# Reshaping a nanobody against a bacterial glutaredoxin

Target, a bacterial glutaredoxin: MNDELKTKLDSLISQSQVMLFIKGTPEMPQCGFSARAMEMLIDAGIYFESFDILSDEDVRQGLKEYKSWPTYPQLYVKGELMGGVDIMQEMLEEGEFDELKEKLS

Starting nanobody (VHH): QVQLVETGGGLVQPGGSLRLSCTASGFTFSSYPVTWYRQAPGKQRELVAVIRRKSGKTNYTDSVRGRFTISRDNTKNMVYLQMNSLKPEDTAVYYCNVIANDSWGQGTQVTVSS

Here is the predicted structure of the unmutated complex.
């Protein structure tokens, strides 16, 4: 992975305190897992930004390798990977998004 | 911000075992989901395992599934990572943290070599 791509990935990961890498956009999700991930954040009232990994194949493949996580969606909080849709579903069930919202305010 | 303390690392042979411990100052630690991460030299910090705060449900990265077990003892305000069948590729500094916490502990070094 070249240094230009590493720099871009770091910038995207840190673009927002809560950053979601998904297939599609919040307005037009392209995958049920991606739709579910963004719905959980919206319903929790958590501000997030997103990147459509279908829009950039270098980002799509590079981020899997860079963070050793092979699937999408990917949720990042303050630059750290939290996991994908299965972990997010568990976070919702545990009330952890409410706690996250409080920590970010 | 929560301050984390990691202990239990060391030098072991391939196939060996270690148990890492994680605690936080202030003793509110048991109210948080806890994630173990690791960082090998020259590599990015990667997620290893997570345990939920209420249910105790766990998730693992594929490379450690079946070999590592994260667990929690709320009465001691402790989280553990039991690492079995260790491989040289598990060599890293291991950290624990909670969601949205900017303060990292010093970590604990695990070295797997013959």
């Amino acid at each position: 992975m070249n240094d230009e791509l590493k720099t871009k990935l770091d910038s995207l990961i840190s673009q927002s305190q809560v950053m979601l890498f998904i297939k599609g956009t919040p307005e037009m999700p392209q995958c049920g897992f991606s739709a579910r991930a963004m719905e959980m954040l919206i319903d929790a009232g958590i501000y997030f930004e997103s990147f459509d990994i279908l829009s950039d194949e270098d980002v799509r493949q590079g981020l899997k390798e860079y963070k050793s996580w092979p699937t999408y969606p990917q949720l990042y909080v303050k630059g750290e990977l939290m996991g994908g849709v299965d972990i997010m579903q568990e976070m919702l069930e545990e009330g952890e998004f409410d706690e996250l919202k409080e920590k970010l305010s | 911000q929560v301050q984390l303390v990691e202990t239990g690392g060391g030098l072991v042979q391939p196939g060996g075992s270690l148990r890492l411990s994680c605690t936080a100052s202030g003793f509110t630690f048991s109210s948080y989901p806890v994630t173990w991460y690791r960082q090998a030299p020259g590599k990015q910090r990667e997620l290893v395992a997570v345990i939920r705060r209420k249910s105790g449900k766990t998730n693992y990265t594929d490379s450690v599934r079946g070999r590592f077990t994260i667990s929690r003892d709320n009465t001691k305000n402790m989280v553990y990572l039991q690492m079995n069948s260790l491989k040289p590729e598990d060599t890293a500094v291991y950290y624990c943290n909670v969601i949205a916490n900017d303060s990292w502990g010093q970590g604990t070094q695990v070295t797997v070599s013959s």

Residues are numbered sequentially along each chain, without an antibody numbering scheme. All structures and outcomes here are computed rather than measured, so real binding may differ.

The site includes an acidic helical stretch (target Glu90, Glu94, Glu96 and Glu99), nonpolar side chains (target Ile87, Met82 and Leu100), and target Lys78 and Lys103. The binder's CDR2 loop faces the glutamates, CDR1 meets target Glu96 and Lys103, and CDR3 reaches target Met82, Leu100 and both lysines. The framework rests against target Tyr66, Ser68, Glu80 and Met82.

Each step changes the binder and is compared with the best design so far. A change carries forward only where stated.

## Step 1: Ile99Glu

With Ile99Glu in CDR3, would the binder be predicted to hold the target more firmly? No, far less firmly. The isoleucine packs against target Met82 and Leu100, and its backbone hydrogen-bonds to target Lys103. The variant has no reliable pose, probably because a charge suits this nonpolar spot poorly.

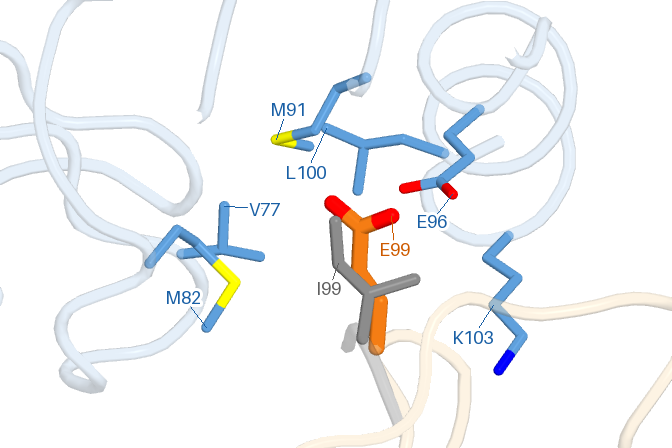
Ile99Glu laid onto the earlier design's pose near target Met82, Leu100 and Lys103, with the old side chain gray, the new one orange and target residues blue. Each close-up shows one of several predicted models, with close polar atoms joined by dashes; a bond that most other predictions lack is treated as absent in the text.

## Step 2: Pro33Ile

Is Pro33Ile in CDR1 expected to increase affinity? No, a large decrease is expected. The proline rests against target Glu96, whereas the isoleucine variant cannot be placed on the target with confidence. A larger, branched side chain may crowd this position.

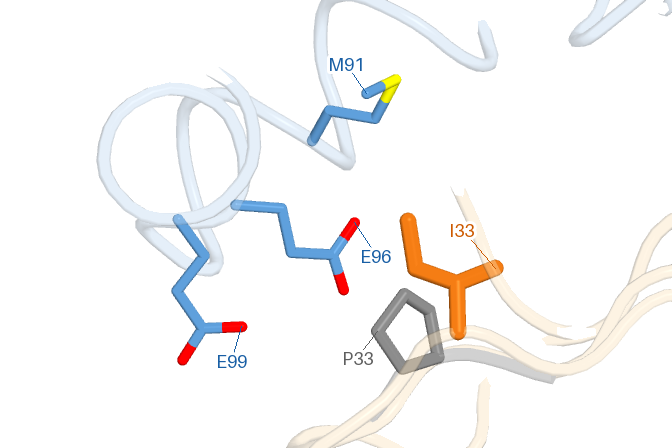
Pro33Ile with target Met91, Glu96 and Glu99.

## Step 3: Ala100Val

Would you expect Ala100Val in CDR3 to help the binder engage the target? No, it is predicted to hinder engagement. Valine keeps alanine's contact with target Lys103 and adds target Leu100. However, binder Ile99 loses its own packing on Leu100 and its backbone hydrogen bond to Lys103, suggesting that the added bulk displaces it.

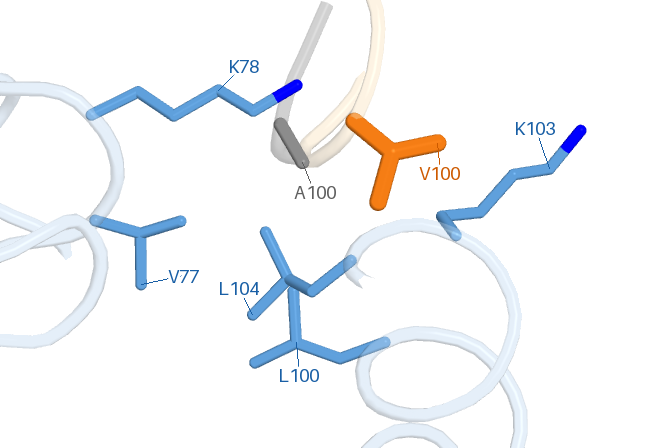
Ala100Val with target Lys78, Leu100 and Lys103.

## Step 4: Tyr32Ser

Would Tyr32Ser in CDR1 give a firmer predicted hold? Yes, much firmer. Tyrosine leans on target Lys103, while serine hydrogen-bonds to target Glu99. Binder Arg53 gains packing and a backbone hydrogen bond with target Glu96, and binder Ile99 now touches target Glu99. The small hydroxyl side chain seems to let the loops settle against the acidic helix. This becomes the best design so far.

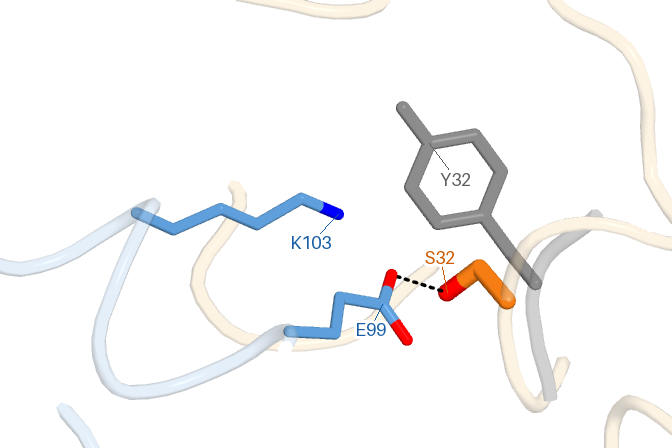
Tyr32Ser with target Glu99 and Lys103.

## Step 5: Ala100Ser and Asp102Asn

Are Ala100Ser and Asp102Asn in CDR3 expected to raise affinity? No, a large drop is expected. Serine still touches target Lys103 but lacks the backbone hydrogen bond that alanine now makes to target Lys78. Neutral asparagine gives up aspartate's salt bridge and hardly reaches that lysine. The cost cannot be assigned to either change alone.

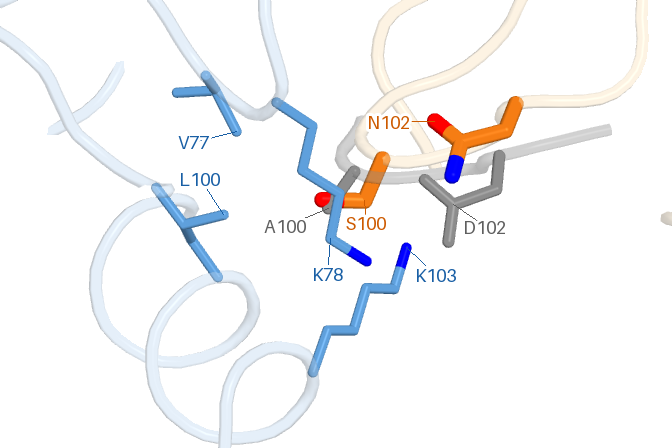
Ala100Ser and Asp102Asn with target Lys78, Leu100 and Lys103.

## Step 6: Ser31Asn and Ile99Tyr

Should Ser31Asn in CDR1 and Ile99Tyr in CDR3 help engagement? No, they are predicted to hinder it. Binder position 31 only grazes target Glu99 either way. Tyrosine reaches target Met91 and hydrogen-bonds to the backbone of target Glu96, but loses isoleucine's contacts with target Lys103. Despite some new contacts elsewhere, binder Ser32 and Arg53 lose their gains from step 4. The ring may be too bulky, though it is not tested alone.

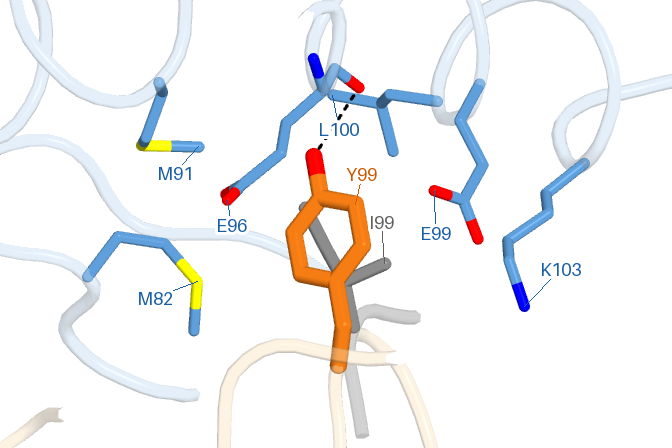
Ile99Tyr with target Met82, Met91, Glu96 and Lys103.

## Step 7: Ile99Ser

With Ile99Ser, would the modelled binder hold on more firmly? No, far less firmly. The backbone hydrogen bond to target Lys103 survives, but packing against target Met82, Glu99, Leu100 and Lys103 disappears. Binder Ser32 and Arg53 again lose their gains from step 4. Serine is probably too small and polar to fill this space.

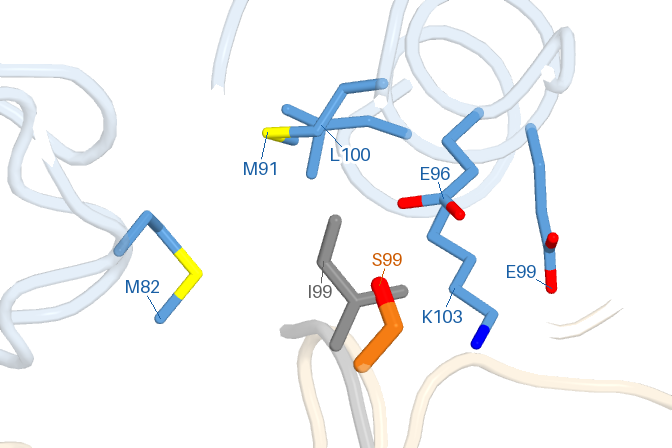
Ile99Ser with target Met82, Glu99, Leu100 and Lys103.

## Step 8: Arg52Lys and Arg53Leu

Are Arg52Lys and Arg53Leu in CDR2 expected to increase affinity? No, a large decrease is expected. Lysine preserves the packing at position 52 and the salt bridge to target Glu96. Leucine makes no lasting contact, forfeiting Arg53's salt bridge to target Glu99 and hydrogen bonds to target Glu94 and Glu96. Binder Asn59 also loses its hydrogen bond to target Glu90. Arg53Leu looks the likelier cause, though the pair is not separated.

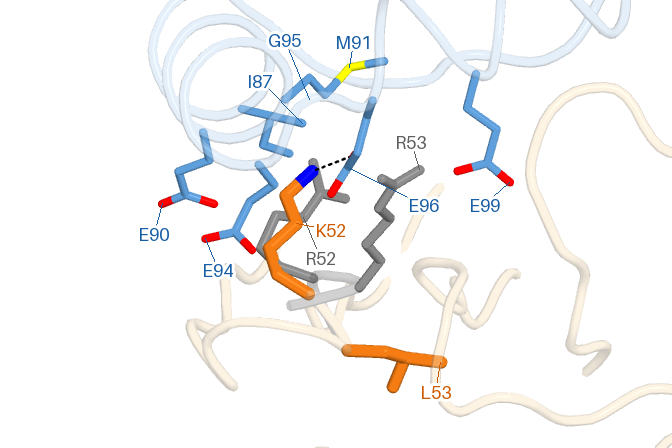
Arg52Lys and Arg53Leu with target Glu90, Glu94, Glu96 and Glu99.

## Step 9: Phe29Leu and Pro33Gly

Would you expect Phe29Leu and Pro33Gly in CDR1 to help engagement? Yes, the prediction is that they help. Binder position 29 has no steady contact before or after, and glycine only brushes target Glu96, where proline packed. In the framework, Tyr37 gains packing on target Glu80 and a hydrogen bond to the backbone of target Leu81, which binder Leu47 now touches. Binder Ile99 leaves target Met82 and stops packing on Lys103. The binder may be reseating, but neither change can claim the credit alone. Both carry forward.

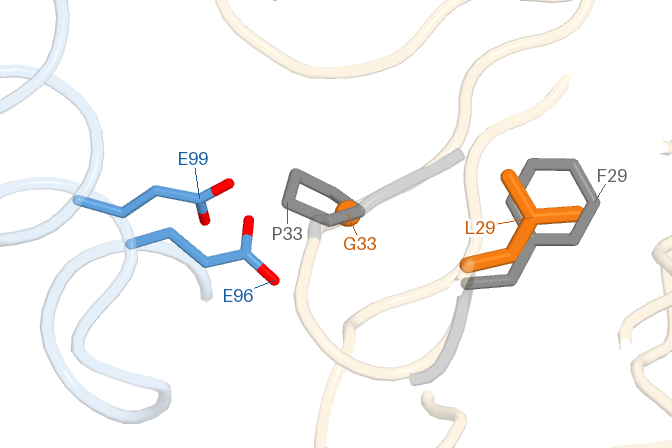
Pro33Gly and Phe29Leu with target Glu96 and Glu99.

## Step 10: Ile99Leu

Would Ile99Leu tighten the predicted hold? No, it loosens it. Like isoleucine, leucine packs against target Glu96, Glu99 and Leu100 and hydrogen-bonds through its backbone to target Lys103. The contacts do not explain the loss, although the different branching may fit less well.

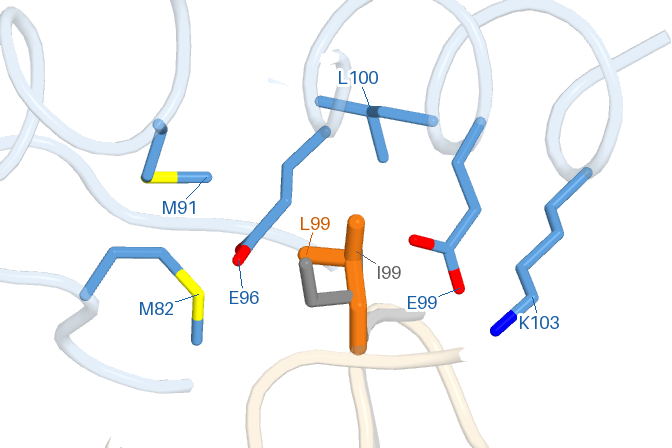
Ile99Leu with target Glu96, Glu99, Leu100 and Lys103.

## Step 11: Lys57Trp

Is Lys57Trp in CDR2 expected to raise affinity? No, a large drop is expected. Lysine packs on target Glu90 and forms a salt bridge with target Glu93. Tryptophan spreads over target Asp86, Ile87 and Glu90 but cannot pair charges. Binder Arg53 trades its Glu96 contacts for a backbone hydrogen bond to target Glu94, and binder Asn59 loses its bond to Glu90. Charge seems more useful here than surface area.

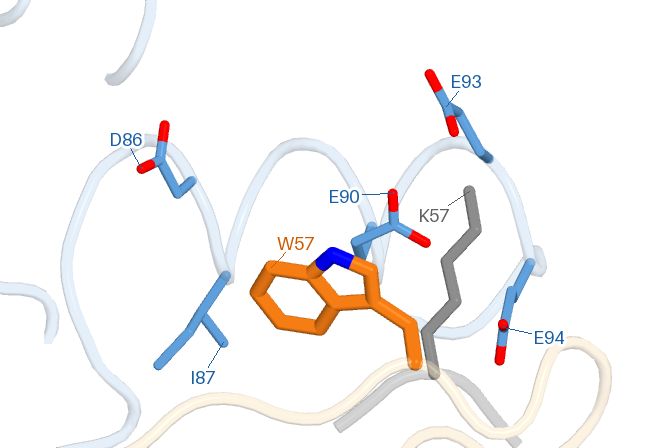
Lys57Trp with target Asp86, Ile87, Glu90 and Glu93.

## Step 12: Arg52Ser and Arg53Thr

Should Arg52Ser and Arg53Thr help the binder engage? No, they are predicted to hinder it severely. The arginines form salt bridges with target Glu96 and Glu99, and without them no dependable pose emerges. Short, neutral side chains presumably supply neither the reach nor the charge that this surface calls for.

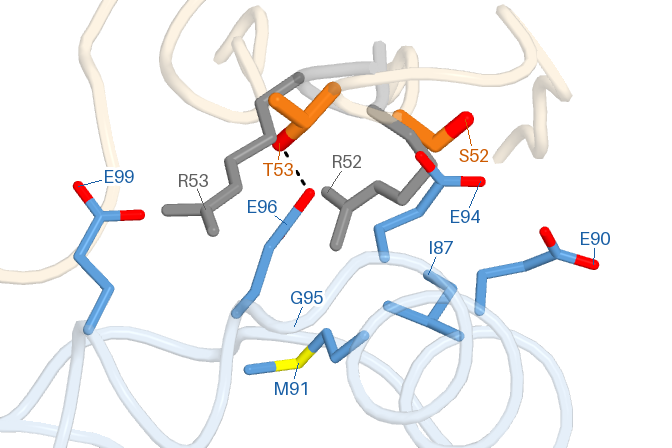
Arg52Ser and Arg53Thr with target Glu94, Glu96 and Glu99.

## Step 13: Ser32Thr and Asp102Ser

With Ser32Thr in CDR1 and Asp102Ser in CDR3, is the predicted hold firmer? No, it is about as firm as before. Threonine keeps the hydrogen bond to target Glu99, while the new serine loses the salt bridge to target Lys78. Binder Ile99 regains packing on target Met82 and Lys103 but leaves Glu96, and binder Tyr37 leaves target Glu80. The salt bridge appears dispensable here, unless other shifts offset its loss.

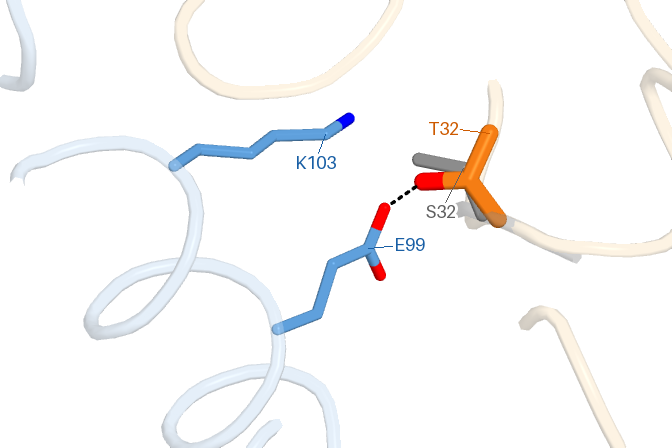
Ser32Thr with target Glu99 and Lys103.

## Step 14: Asp102Glu

Is Asp102Glu expected to increase affinity? Yes, an increase is expected. Both acids pack against target Lys78 and form a salt bridge with it, so the contacts alone do not explain the gain. The longer glutamate may meet the lysine with less strain. The change joins the best design so far.

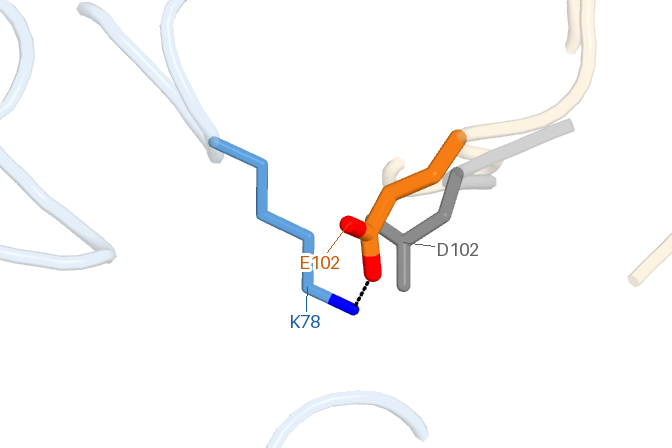
Asp102Glu with target Lys78.

## Step 15: Gly33Asn and Ile99Val

Would you expect Gly33Asn in CDR1 and Ile99Val in CDR3 to aid engagement? No, they are predicted to hinder it greatly. Glycine's backbone now hydrogen-bonds to target Glu96, and asparagine substitutes a side-chain bond. Valine picks up target Met82 and packing on Lys103 but loses Glu96 and Leu100. In CDR2, Arg52 stops packing on Glu96, Arg53 loses its backbone bond there, and Lys54 stops packing on target Glu94. Either change could be responsible.

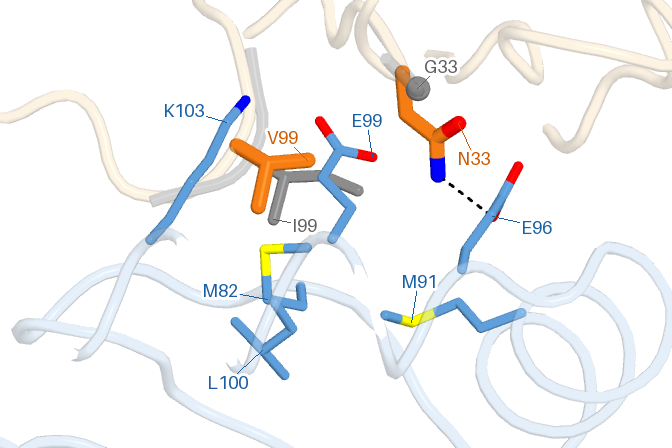
Gly33Asn and Ile99Val with target Met82, Glu96, Leu100 and Lys103.

## Step 16: Ser31Thr

Would Ser31Thr in CDR1 give a firmer modelled hold? No, about the same. Serine and threonine each only skim target Glu99, so the extra methyl group probably has little to act on.

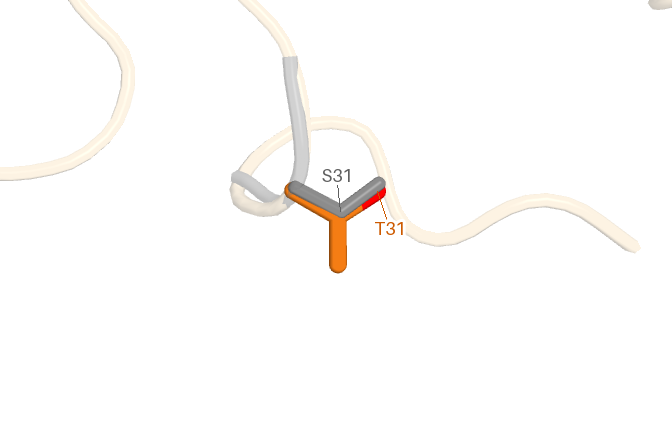
Ser31Thr, with no target residue close enough to be drawn.

## Step 17: Gly33Leu and Ala100Gly

Are Gly33Leu in CDR1 and Ala100Gly in CDR3 expected to raise affinity? No, a large decrease is expected. Leucine packs on target Glu96, and its backbone bonds to target Glu99 instead. The new glycine exchanges alanine's packing on target Lys78 and Lys103 for a backbone bond to Lys78. Binder Arg52 gains a salt bridge with target Glu90, but framework Tyr37 loses its bond to target Leu81, and framework Glu46 leaves target Ser68. Together the changes may tilt the binder.

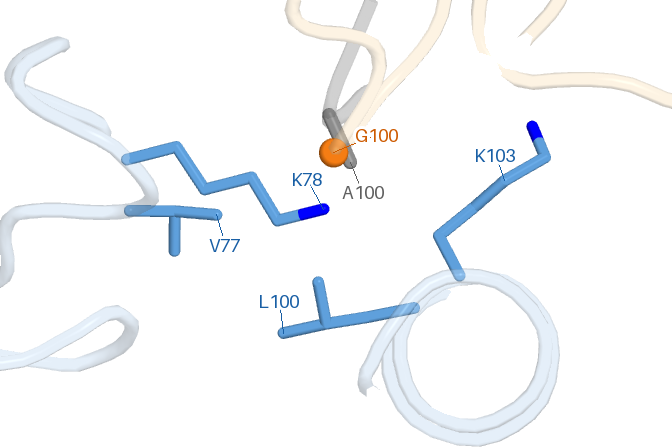
Ala100Gly with target Lys78, Leu100 and Lys103.

## Step 18: Lys54Asn

Should Lys54Asn in CDR2 help engagement? No, predicted engagement seems unaffected. The binder's backbone hydrogen bond to target Glu94 remains, and asparagine replaces lysine's packing with a bond to that residue's backbone. Positive charge appears optional at this position.

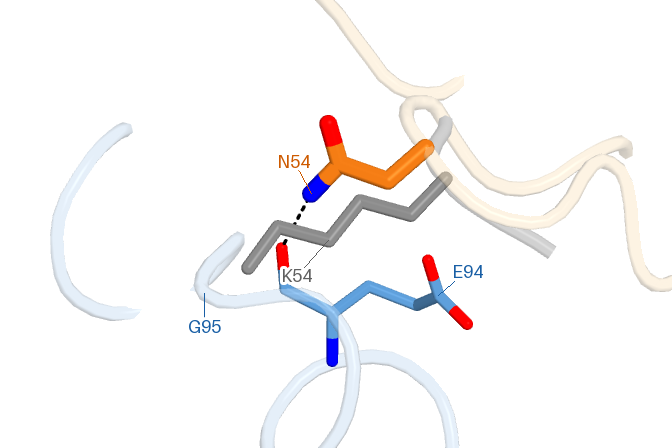
Lys54Asn with target Glu94 and Gly95.

## Step 19: Gly33Pro and Ala100Gly

With Gly33Pro and Ala100Gly, would the binder be predicted to hold on more firmly? No, far less firmly. Proline packs on target Glu96 but has no backbone NH to donate glycine's hydrogen bond. Binder Gly100 again swaps packing on target Lys78 and Lys103 for a backbone bond to Lys78, and binder Ile99 loses contact with Glu96. Ala100Gly is never tested alone, so its share remains uncertain.

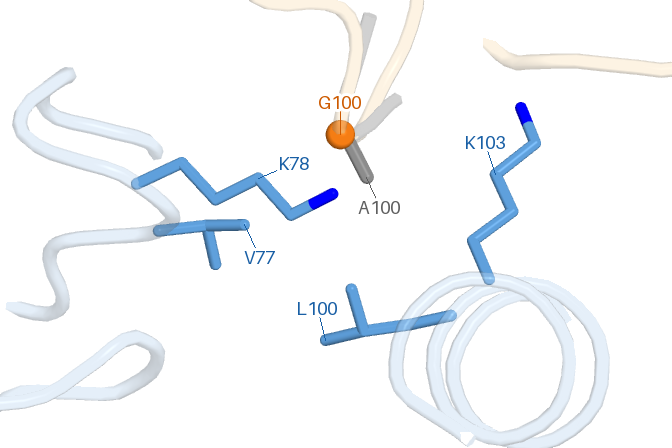
Ala100Gly with target Val77, Lys78 and Lys103.

## The resulting design

The best design overall comes from step 14 and carries Phe29Leu, Tyr32Ser, Pro33Gly and Asp102Glu. It is predicted to bind far better than the start, with a confidently modelled interface.

Final sequence: QVQLVETGGGLVQPGGSLRLSCTASGFTLSSSGVTWYRQAPGKQRELVAVIRRKSGKTNYTDSVRGRFTISRDNTKNMVYLQMNSLKPEDTAVYYCNVIANESWGQGTQVTVSS

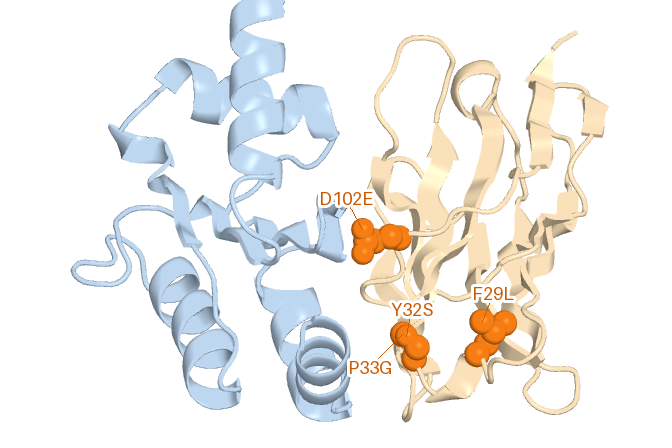
The whole final complex, with the target pale blue, the binder pale orange and side chains that differ from the start as orange spheres.

## What this target wants from a binder

Along the target's acidic helix, the predictions favor long, positive side chains: binder Arg52 against Glu96, Arg53 against Glu99, and Lys57 against Glu93. Binder position 54 contributes through its backbone and accepts asparagine.

In CDR1 they favor a small hydroxyl side chain at position 32 to bond with target Glu99. Glycine at 33, introduced together with Leu29, leaves a backbone free to bond with target Glu96.

In CDR3 they favor isoleucine at 99 against target Leu100, alanine at 100 between target Lys78 and Lys103, and glutamate at 102 facing Lys78. Framework Tyr37, Arg45, Glu46, Leu47 and Trp104 complete the interface against target Ser68 and the strand from Glu80 to Met82, though none is varied here.

The predictions argue against stripping positive charge from binder positions 53 and 57, adding bulk at 33 or 100, and replacing Ile99, even with leucine. Some of this rests on paired changes. Touching more of the target is not enough, since a larger side chain can gain contacts while its neighbors lose theirs.